The starting design, a 70-residue minibinder, had no well-defined resting place when modeled with its target, a coenzyme Q-binding protein COQ10 START domain-containing protein (possibly just one domain of it). All structures and binding outcomes here were computed from models of the complex, not measured.

Target sequence: MAITVSIELNRELEIPGGYDEVFDLLADVPRSASHFPKVHKLTDLGENAYRWEMEKVGVDKHAIQSVYACKYHSDKDAGRITWEPVKGEGNGVVSGSWTIKSRGDNATAVKFQTSAELTVPLPSLLKLAISPVIKHEFNSLVDTYMNNLKKAF

Starting binder: EIEFDPEDYEEMVEFLMSFFQYARKNFKGFDFEEFKEAFKEFYEEALEDEDNEEEYEEFFERLEELFFNQ

Structure prediction before any mutation:
Amino acid sequence: MAITVSIELNRELEIPGGYDEVFDLLADVPRSASHFPKVHKLTDLGENAYRWEMEKVGVDKHAIQSVYACKYHSDKDAGRITWEPVKGEGNGVVSGSWTIKSRGDNATAVKFQTSAELTVPLPSLLKLAISPVIKHEFNSLVDTYMNNLKKAF
Amino acid sequence: EIEFDPEDYEEMVEFLMSFFQYARKNFKGFDFEEFKEAFKEFYEEALEDEDNEEEYEEFFERLEELFFNQ
């Protein structure tokens, strides 16, 4: 038995850094990921693909862990970074993009889009109670990520 | 892989209590009023499929203790 929690979110922010520096940080997945909260392990799968193992949520036999892999593509001329899911690397399916535009020598506008599906081995009766809590935490993690990125410049 | 018995409400109550206590302690900005609204929707959905079962009352009663007993 399993439930699927689906999340889609968008964020826009201005980072106080130059275009080249901001783009290069975001395109460097390990560097970018170091600003994302609660990452237990990031594994380099080669060919610019990475597996994310998030910190477990809950206690012992009831713990939930998000595990997913993404393959990343960068186009610095277009100001775009995208990722698509890599199959068979966990219980999550995650895709998204950065859209990155210069706003001057020390300002860069970025737009973050992500879609995620997390499959957890729980009875369907629990879906309505669990889904909003998981969605809340994911939004909170992304907000922290955005704040940390701003502070890195 | 851990499997739940879908007719064993005590295991599901134990899971929900553990998960929500973890969220209250560890999730920044978690708003219990928003959580109560999600719980209310869950409760109402369960009653629409109701076969007048005491199991649902016990399940929700234990969940309410989580919200009121700190």

## Variant 1: F4Y, F19R

Neither the binder's Phe4, in a loop, nor Phe19, in helix 1, had contacts that could be trusted. Swapping in F4Y and F19R gave a weaker predicted binder than the start. Its placement remained uncertain, so contacts offered no explanation.

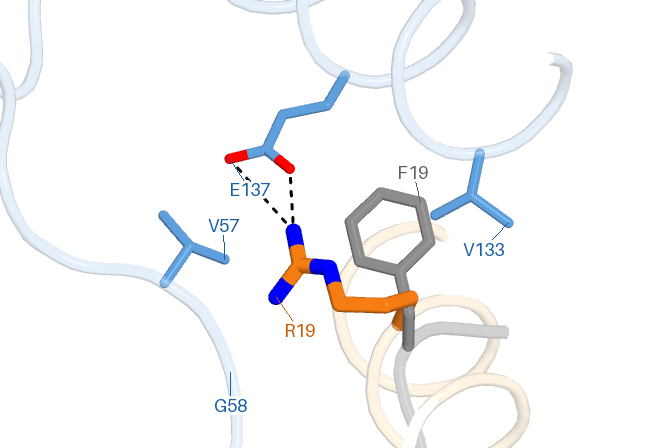
F19R near target Val57, Gly58, Val133 and Glu137, with the old binder laid onto the new pose (old side chain gray, new orange, target blue). The close-ups each come from a single predicted structure, whose polar contacts are dashed; only those that persist from model to model count as bonds in the text.

## Variant 2: F27K, F42V

The binder's Phe27, in a loop, and Phe42, in helix 2, likewise had no known partners. With F27K and F42V on the binder, predicted binding was down. Again no clear pose emerged, and the start remained the current lead.

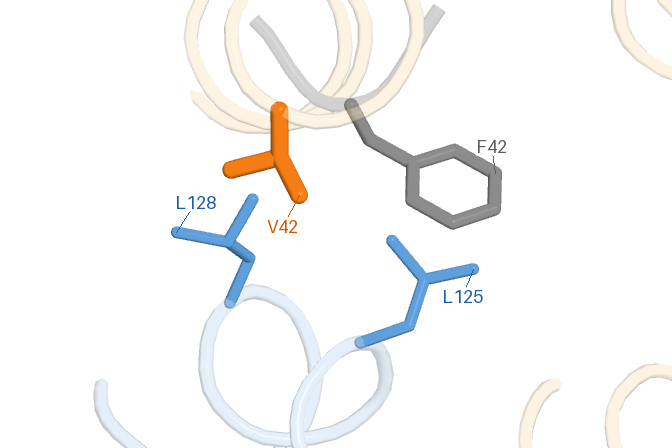
F42V near target Leu125 and Leu128, with the old binder laid onto the new pose.

## Variant 3: F35Y, F39Y

These swaps each added a hydroxyl to a ring in binder helix 2, where contacts were still undefined. Given F35Y and F39Y, the model expected improved binding, and this became the current lead.

A pose now emerged, with Tyr35 against the target's Ala129 and Val133, while Tyr39 found no consistent partner. Tyrosine tolerates water better than phenylalanine, which may have favored one orientation, but neither swap could be credited alone.

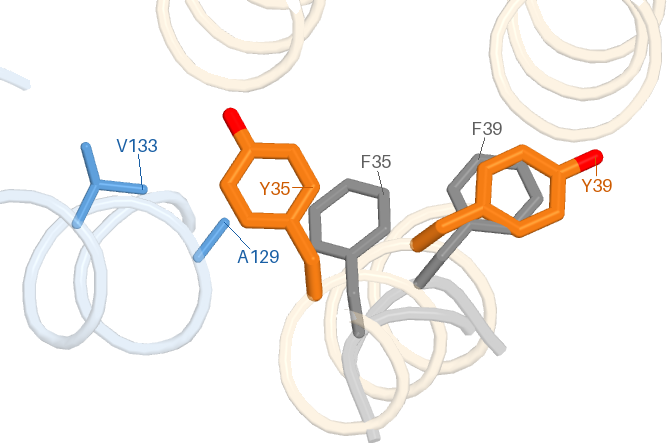
F35Y and F39Y with target Ala129 and Val133, the old binder laid onto the new pose.

## Variant 4: F27H

The binder's Phe27 now rested on the target's Val133 and Glu137. Swapping in F27H left a weaker predicted binder than the current lead. The pose became uncertain again, suggesting that histidine's smaller, more polar ring was a poor substitute over the nonpolar Val133.

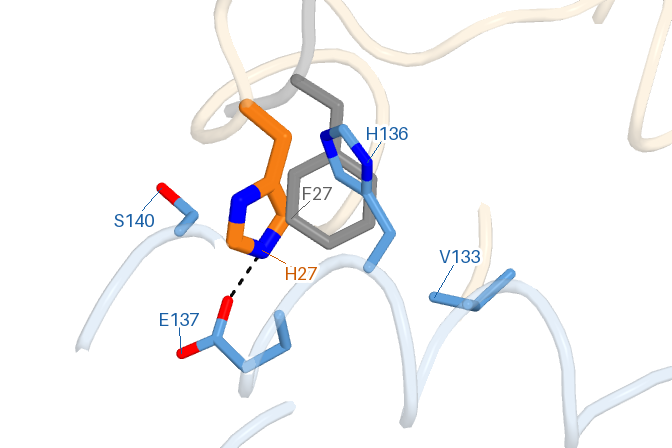
F27H with target Val133, His136, Glu137 and Ser140.

## Variant 5: E14A, L16A, Y43V

In binder helix 1, Glu14 touched the target's His62 and Leu16 its Leu126; Tyr43, in helix 2, had no regular partner. With E14A, L16A and Y43V on the binder, predicted binding was up, and all three were carried forward.

Ala14 only grazed His62, Ala16 brushed Leu126 and Ile130, and Val43 just reached the target's Leu128. The pose shifted, bringing binder Phe4, Pro6 and Ser18 onto target His62, Pro123 and Val59, respectively, while binder Phe30 and Phe42 gave up contacts. Trimming side chains together may have let the binder settle more comfortably.

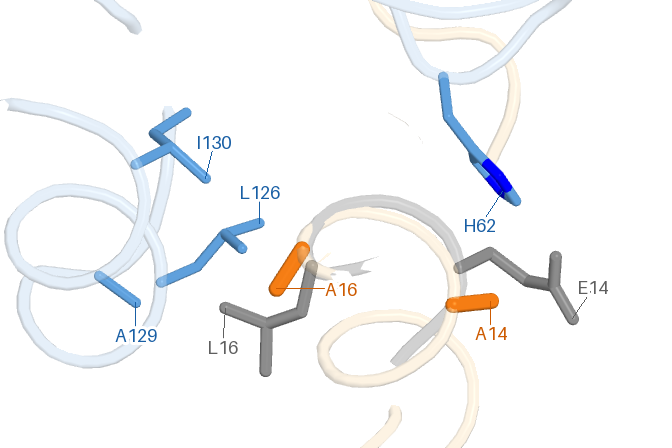
L16A and E14A with target His62, Leu126, Ala129 and Ile130.

## Variant 6: I2Y, F42G

Ile2, in the binder's opening loop, lay against the target's Leu122, and binder Phe42 against its Ser131, Pro132 and Lys135. Given I2Y and F42G, the model expected greatly improved binding, making this the current lead.

Tyr2 covered the target's Pro121 and Leu122 and hydrogen-bonded to its Ala63 backbone. Gly42 merely skimmed target Leu128, and binder Tyr35 left target Val133. Tyrosine plausibly tied two target loops together while glycine made room, though their contributions were not separated.

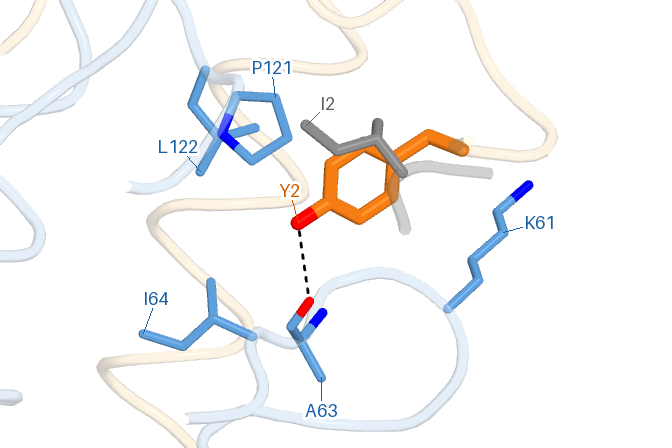
I2Y with target Lys61, Ala63, Ile64, Pro121 and Leu122.

## Variant 7: P6E, Y39F

The binder's Pro6 sat on the target's Pro123, and binder Tyr39 now lay over its Leu128 and Ala129. Swapping in P6E and Y39F produced a much weaker predicted binder.

Phe39 kept both partners, but Glu6 had no lasting contact. Binder Tyr2 lost its hydrogen bond and its hold on target Leu122, and binder Phe4 left target Lys61. Removing a rigid proline may have loosened the opening loop, although the missing hydroxyl at 39 could also have mattered.

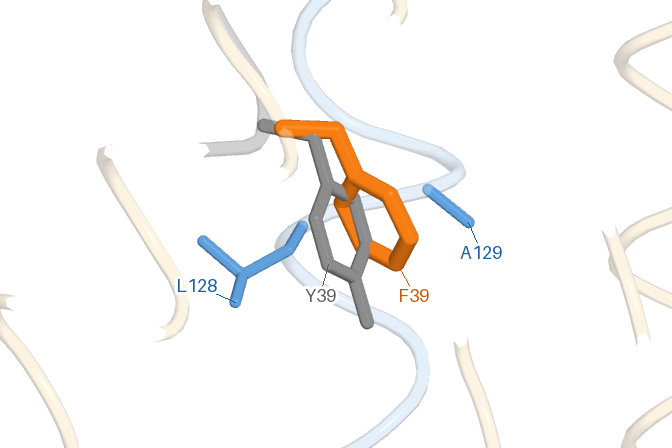
Y39F with target Leu128 and Ala129.

## Variant 8: F4Y, F27L, A38I

Binder Phe4 touched the target's Lys61 and His62, Phe27 spanned its Val133, His136 and Glu137, and Ala38 grazed its Pro132. With F4Y, F27L and A38I on the binder, predicted binding was down.

Tyr4 left its partners and only brushed target Leu125, Leu27 lost Val133, and Ile38 gained nothing. Binder Phe30 moved onto Val133 and His136, but Tyr2 again lost its hydrogen bond. A displaced opening loop may have been part of the cost.

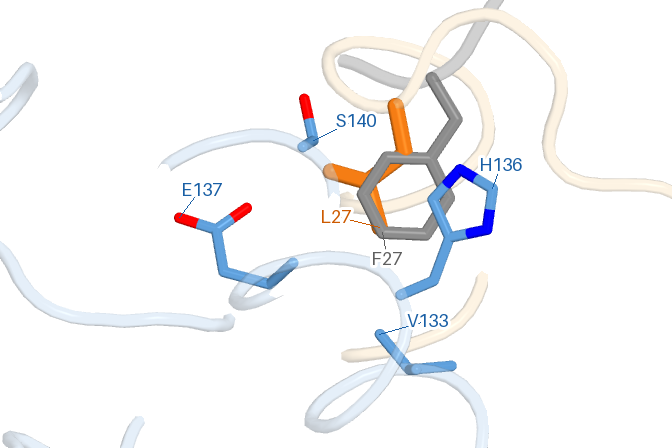
F27L with target Val133, His136, Glu137 and Ser140.

## Variant 9: F27L, A46K, Y56S

Binder Phe27 sat as before, and Ala46, in a loop, had no steady partner. Tyr56, in helix 3, lay against the target's Leu125 and Leu128 and hydrogen-bonded to its Ser124 backbone. Given F27L, A46K and Y56S, the model expected diminished binding.

Ser56 lost the bond and scarcely reached Leu125, which binder Tyr9 also left. Leu27 again released target Val133, and Lys46 only brushed Leu128. Uncovering those leucines probably contributed.

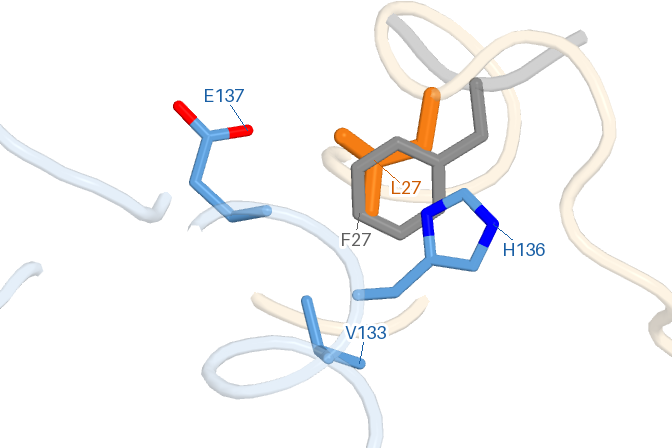
F27L with target Val133, His136 and Glu137.

## Variant 10: Y9L

Tyr9, in binder helix 1, leaned on the target's Leu125. Swapping in Y9L made for a weaker predicted binder.

Leu9 held no consistent contact, binder Tyr35 left target Pro132, and binder Tyr56 lost its hydrogen bond. Being hydrophobic was apparently insufficient: the longer aromatic side chain seemed to supply reach and to steady other contacts.

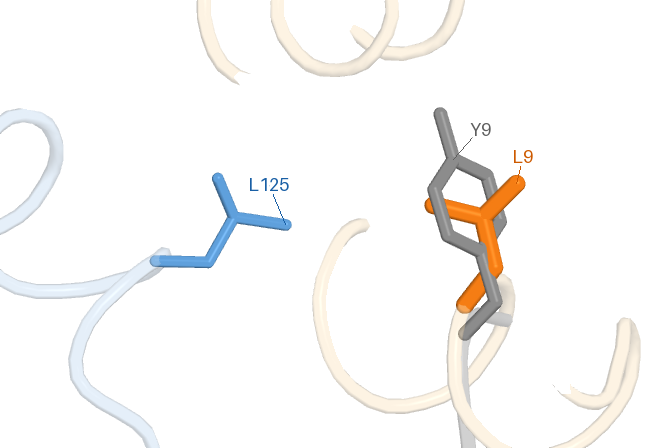
Y9L with target Leu125.

## Variant 11: F19I, Q21L, Y39N

Binder Phe19 nestled among the target's Val57, Gly58, Ile64, Ile130, Val133 and Ile134. Binder Gln21 touched target Val59, and Tyr39 covered Leu128 and Ala129. With F19I, Q21L and Y39N on the binder, predicted binding was down.

Ile19 lost Gly58, Ile64 and Ile134, and Leu21 came away from the target. Asn39 hydrogen-bonded to the Leu128 backbone and traded Ala129 for target Pro132, while binder Tyr56 lost its own bond. An underfilled hydrophobic pocket was a plausible cause, though not an isolated one.

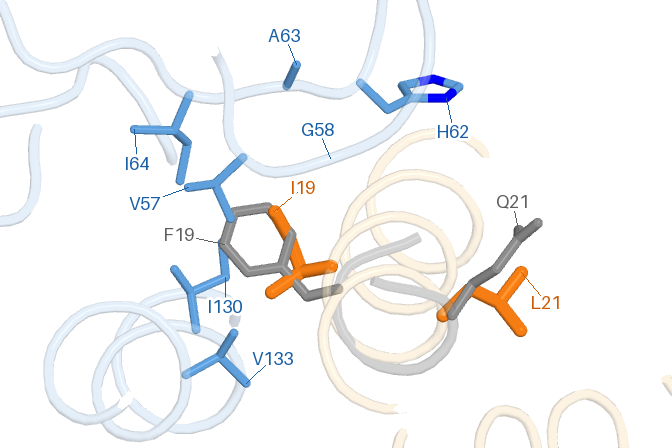
F19I and Q21L with target Val57, Gly58, His62, Ala63, Ile64, Ile130 and Val133.

## Variant 12: E48S

Glu48, in a binder loop, made no sustained contact with the target. Given E48S, the model expected improved binding, and this became the current lead. Ser48 had no steady partner either, so contacts did not explain the gain. Shedding a charge from a very acidic loop was one possibility.

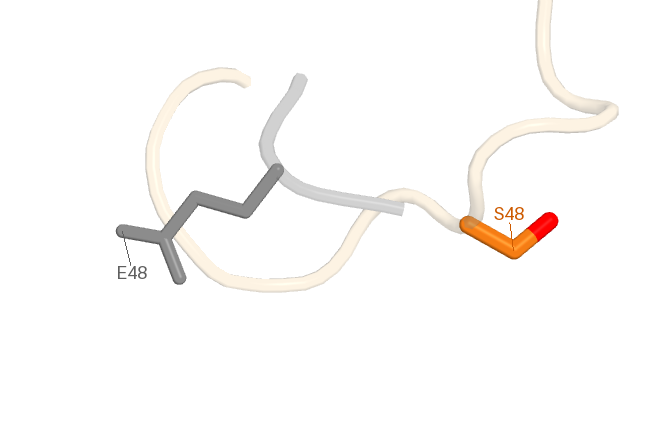
E48S, with the old binder laid onto the new pose and no target residue close enough to draw.

## Variant 13: F15I, F27L

Phe15, in binder helix 1, bridged the target's His62, Ala63, Ile64, Leu122 and Leu126, while Phe27 still spanned its Val133, His136 and Glu137. Swapping in F15I and F27L gave a much weaker predicted binder.

Leu27 kept its partners, but Ile15 fell short of Ala63 and Ile64. Binder Tyr2 lost its Ala63 bond and Leu122 contact, and binder Phe4 left target Lys61. The ring at 15 may have supported that whole corner.

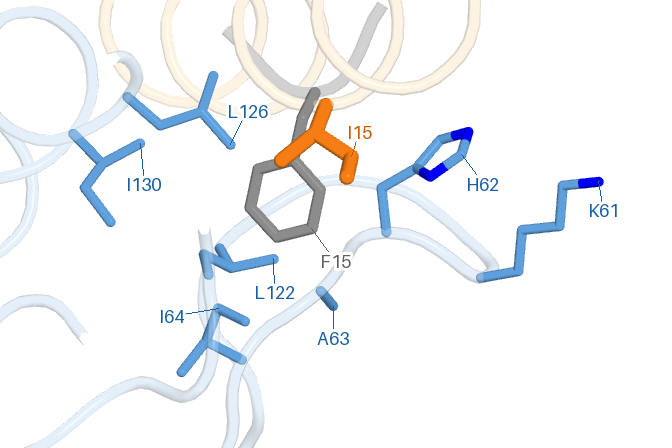
F15I with target Lys61, His62, Ala63, Ile64, Leu122, Leu126 and Ile130.

## Variant 14: F15T, F27L

The same binder rings, with the same target partners, were replaced again, this time with a small polar residue at 15. With F15T and F27L on the binder, predicted binding was sharply down.

Thr15 also missed target Ala63 and Ile64, binder Tyr2 and Phe4 suffered the same losses, and Leu27 left target Val133. A new hydrogen bond from binder Ser18 to the target's Val59 backbone did not compensate. Similar results with isoleucine and threonine hinted that size and shape mattered more than polarity, but both variants also carried F27L.

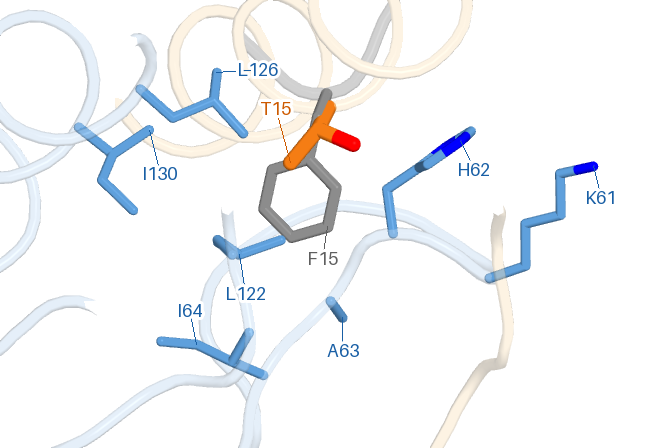
F15T with target Lys61, His62, Ala63, Ile64, Leu122, Leu126 and Ile130.

## Variant 15: Y56M

Binder Tyr56 lay along the target's Ser124, Leu125 and Leu128, hydrogen-bonding to the Ser124 backbone. Given Y56M, the model expected greatly diminished binding.

Met56 retained only Leu125. Farther away, binder Tyr2 lost its hydrogen bond, and Phe4 left target Lys61 and His62. Like serine earlier, methionine could not offer a broad ring with a hydroxyl at its tip, a combination that probably helped seat the binder.

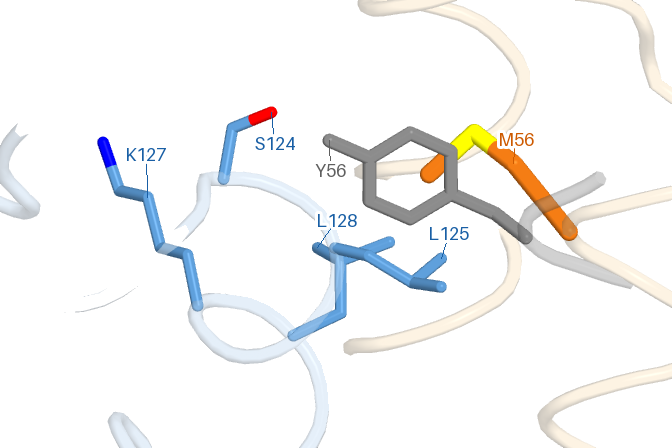
Y56M with target Ser124, Leu125, Lys127 and Leu128.

## Variant 16: F27L, E37R

Binder Phe27 rested on the target's Val133, His136 and Glu137, whereas Glu37, in helix 2, had no regular partner. Swapping in F27L and E37R left a much weaker predicted binder.

Leu27 kept those neighbors and Arg37 found none, so local contacts did not explain the drop. Elsewhere, binder Pro6, Tyr9 and Ser18 lost their packing against target Met1, Leu125 and Val59, respectively, although Ser18 gained a backbone hydrogen bond. F27L was never tested alone, so its share remained unknown.

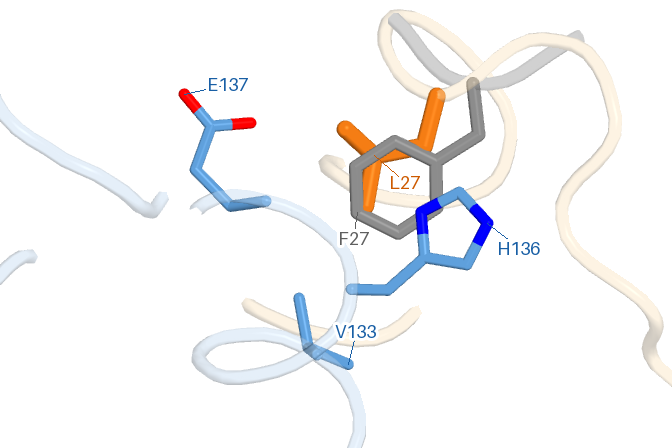
F27L with target Val133, His136 and Glu137.

## What the target wants

The best design was variant 12, carrying I2Y, E14A, L16A, F35Y, F39Y, F42G, Y43V and E48S. It had a confidently modeled interface and was predicted to bind far better than the start.

Final binder: EYEFDPEDYEEMVAFAMSFFQYARKNFKGFDFEEYKEAYKEGVEEALSDEDNEEEYEEFFERLEELFFNQ

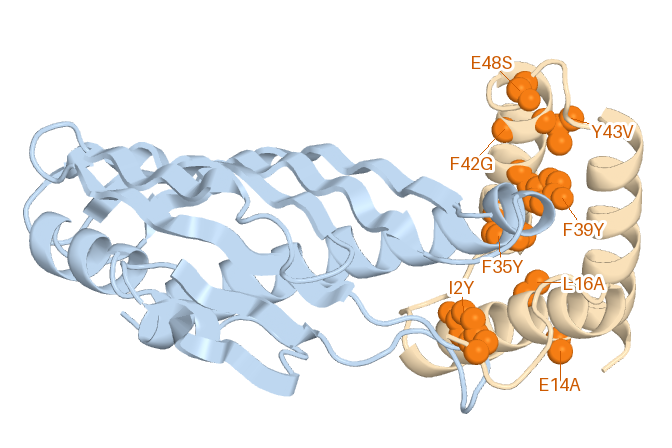
The final complex, target pale blue and binder pale orange, with side chains that differ from the start as orange spheres.

The predictions favor large aromatic side chains over the target's hydrophobic surface. Binder Phe15 and Phe19 filled the space between the target's Val57–Ile64 loop and its Leu122–Ile134 stretch, Phe27 covered target Val133, and Tyr9 and Tyr39 met target Leu125 and Leu128, respectively.

Where target backbone was accessible, they favor tyrosine: binder Tyr2, Tyr35 and Tyr56 combined packing with hydrogen bonds to target Ala63, Ala129 and Ser124, respectively. Polar links, never varied, completed the interface, with binder Glu11 bonding to target His62, Tyr22 to Lys38 and Glu137, and Asp51 forming a salt bridge with Lys127.

They also favor small residues at binder positions 14, 16, 42, 43 and 48, and keeping Phe4 and Pro6, though only 48 was tested alone. They argue against replacing the interface rings with smaller or nonaromatic side chains, most directly at 9, 27 and 56 and, from combined swaps, at 15 and 19.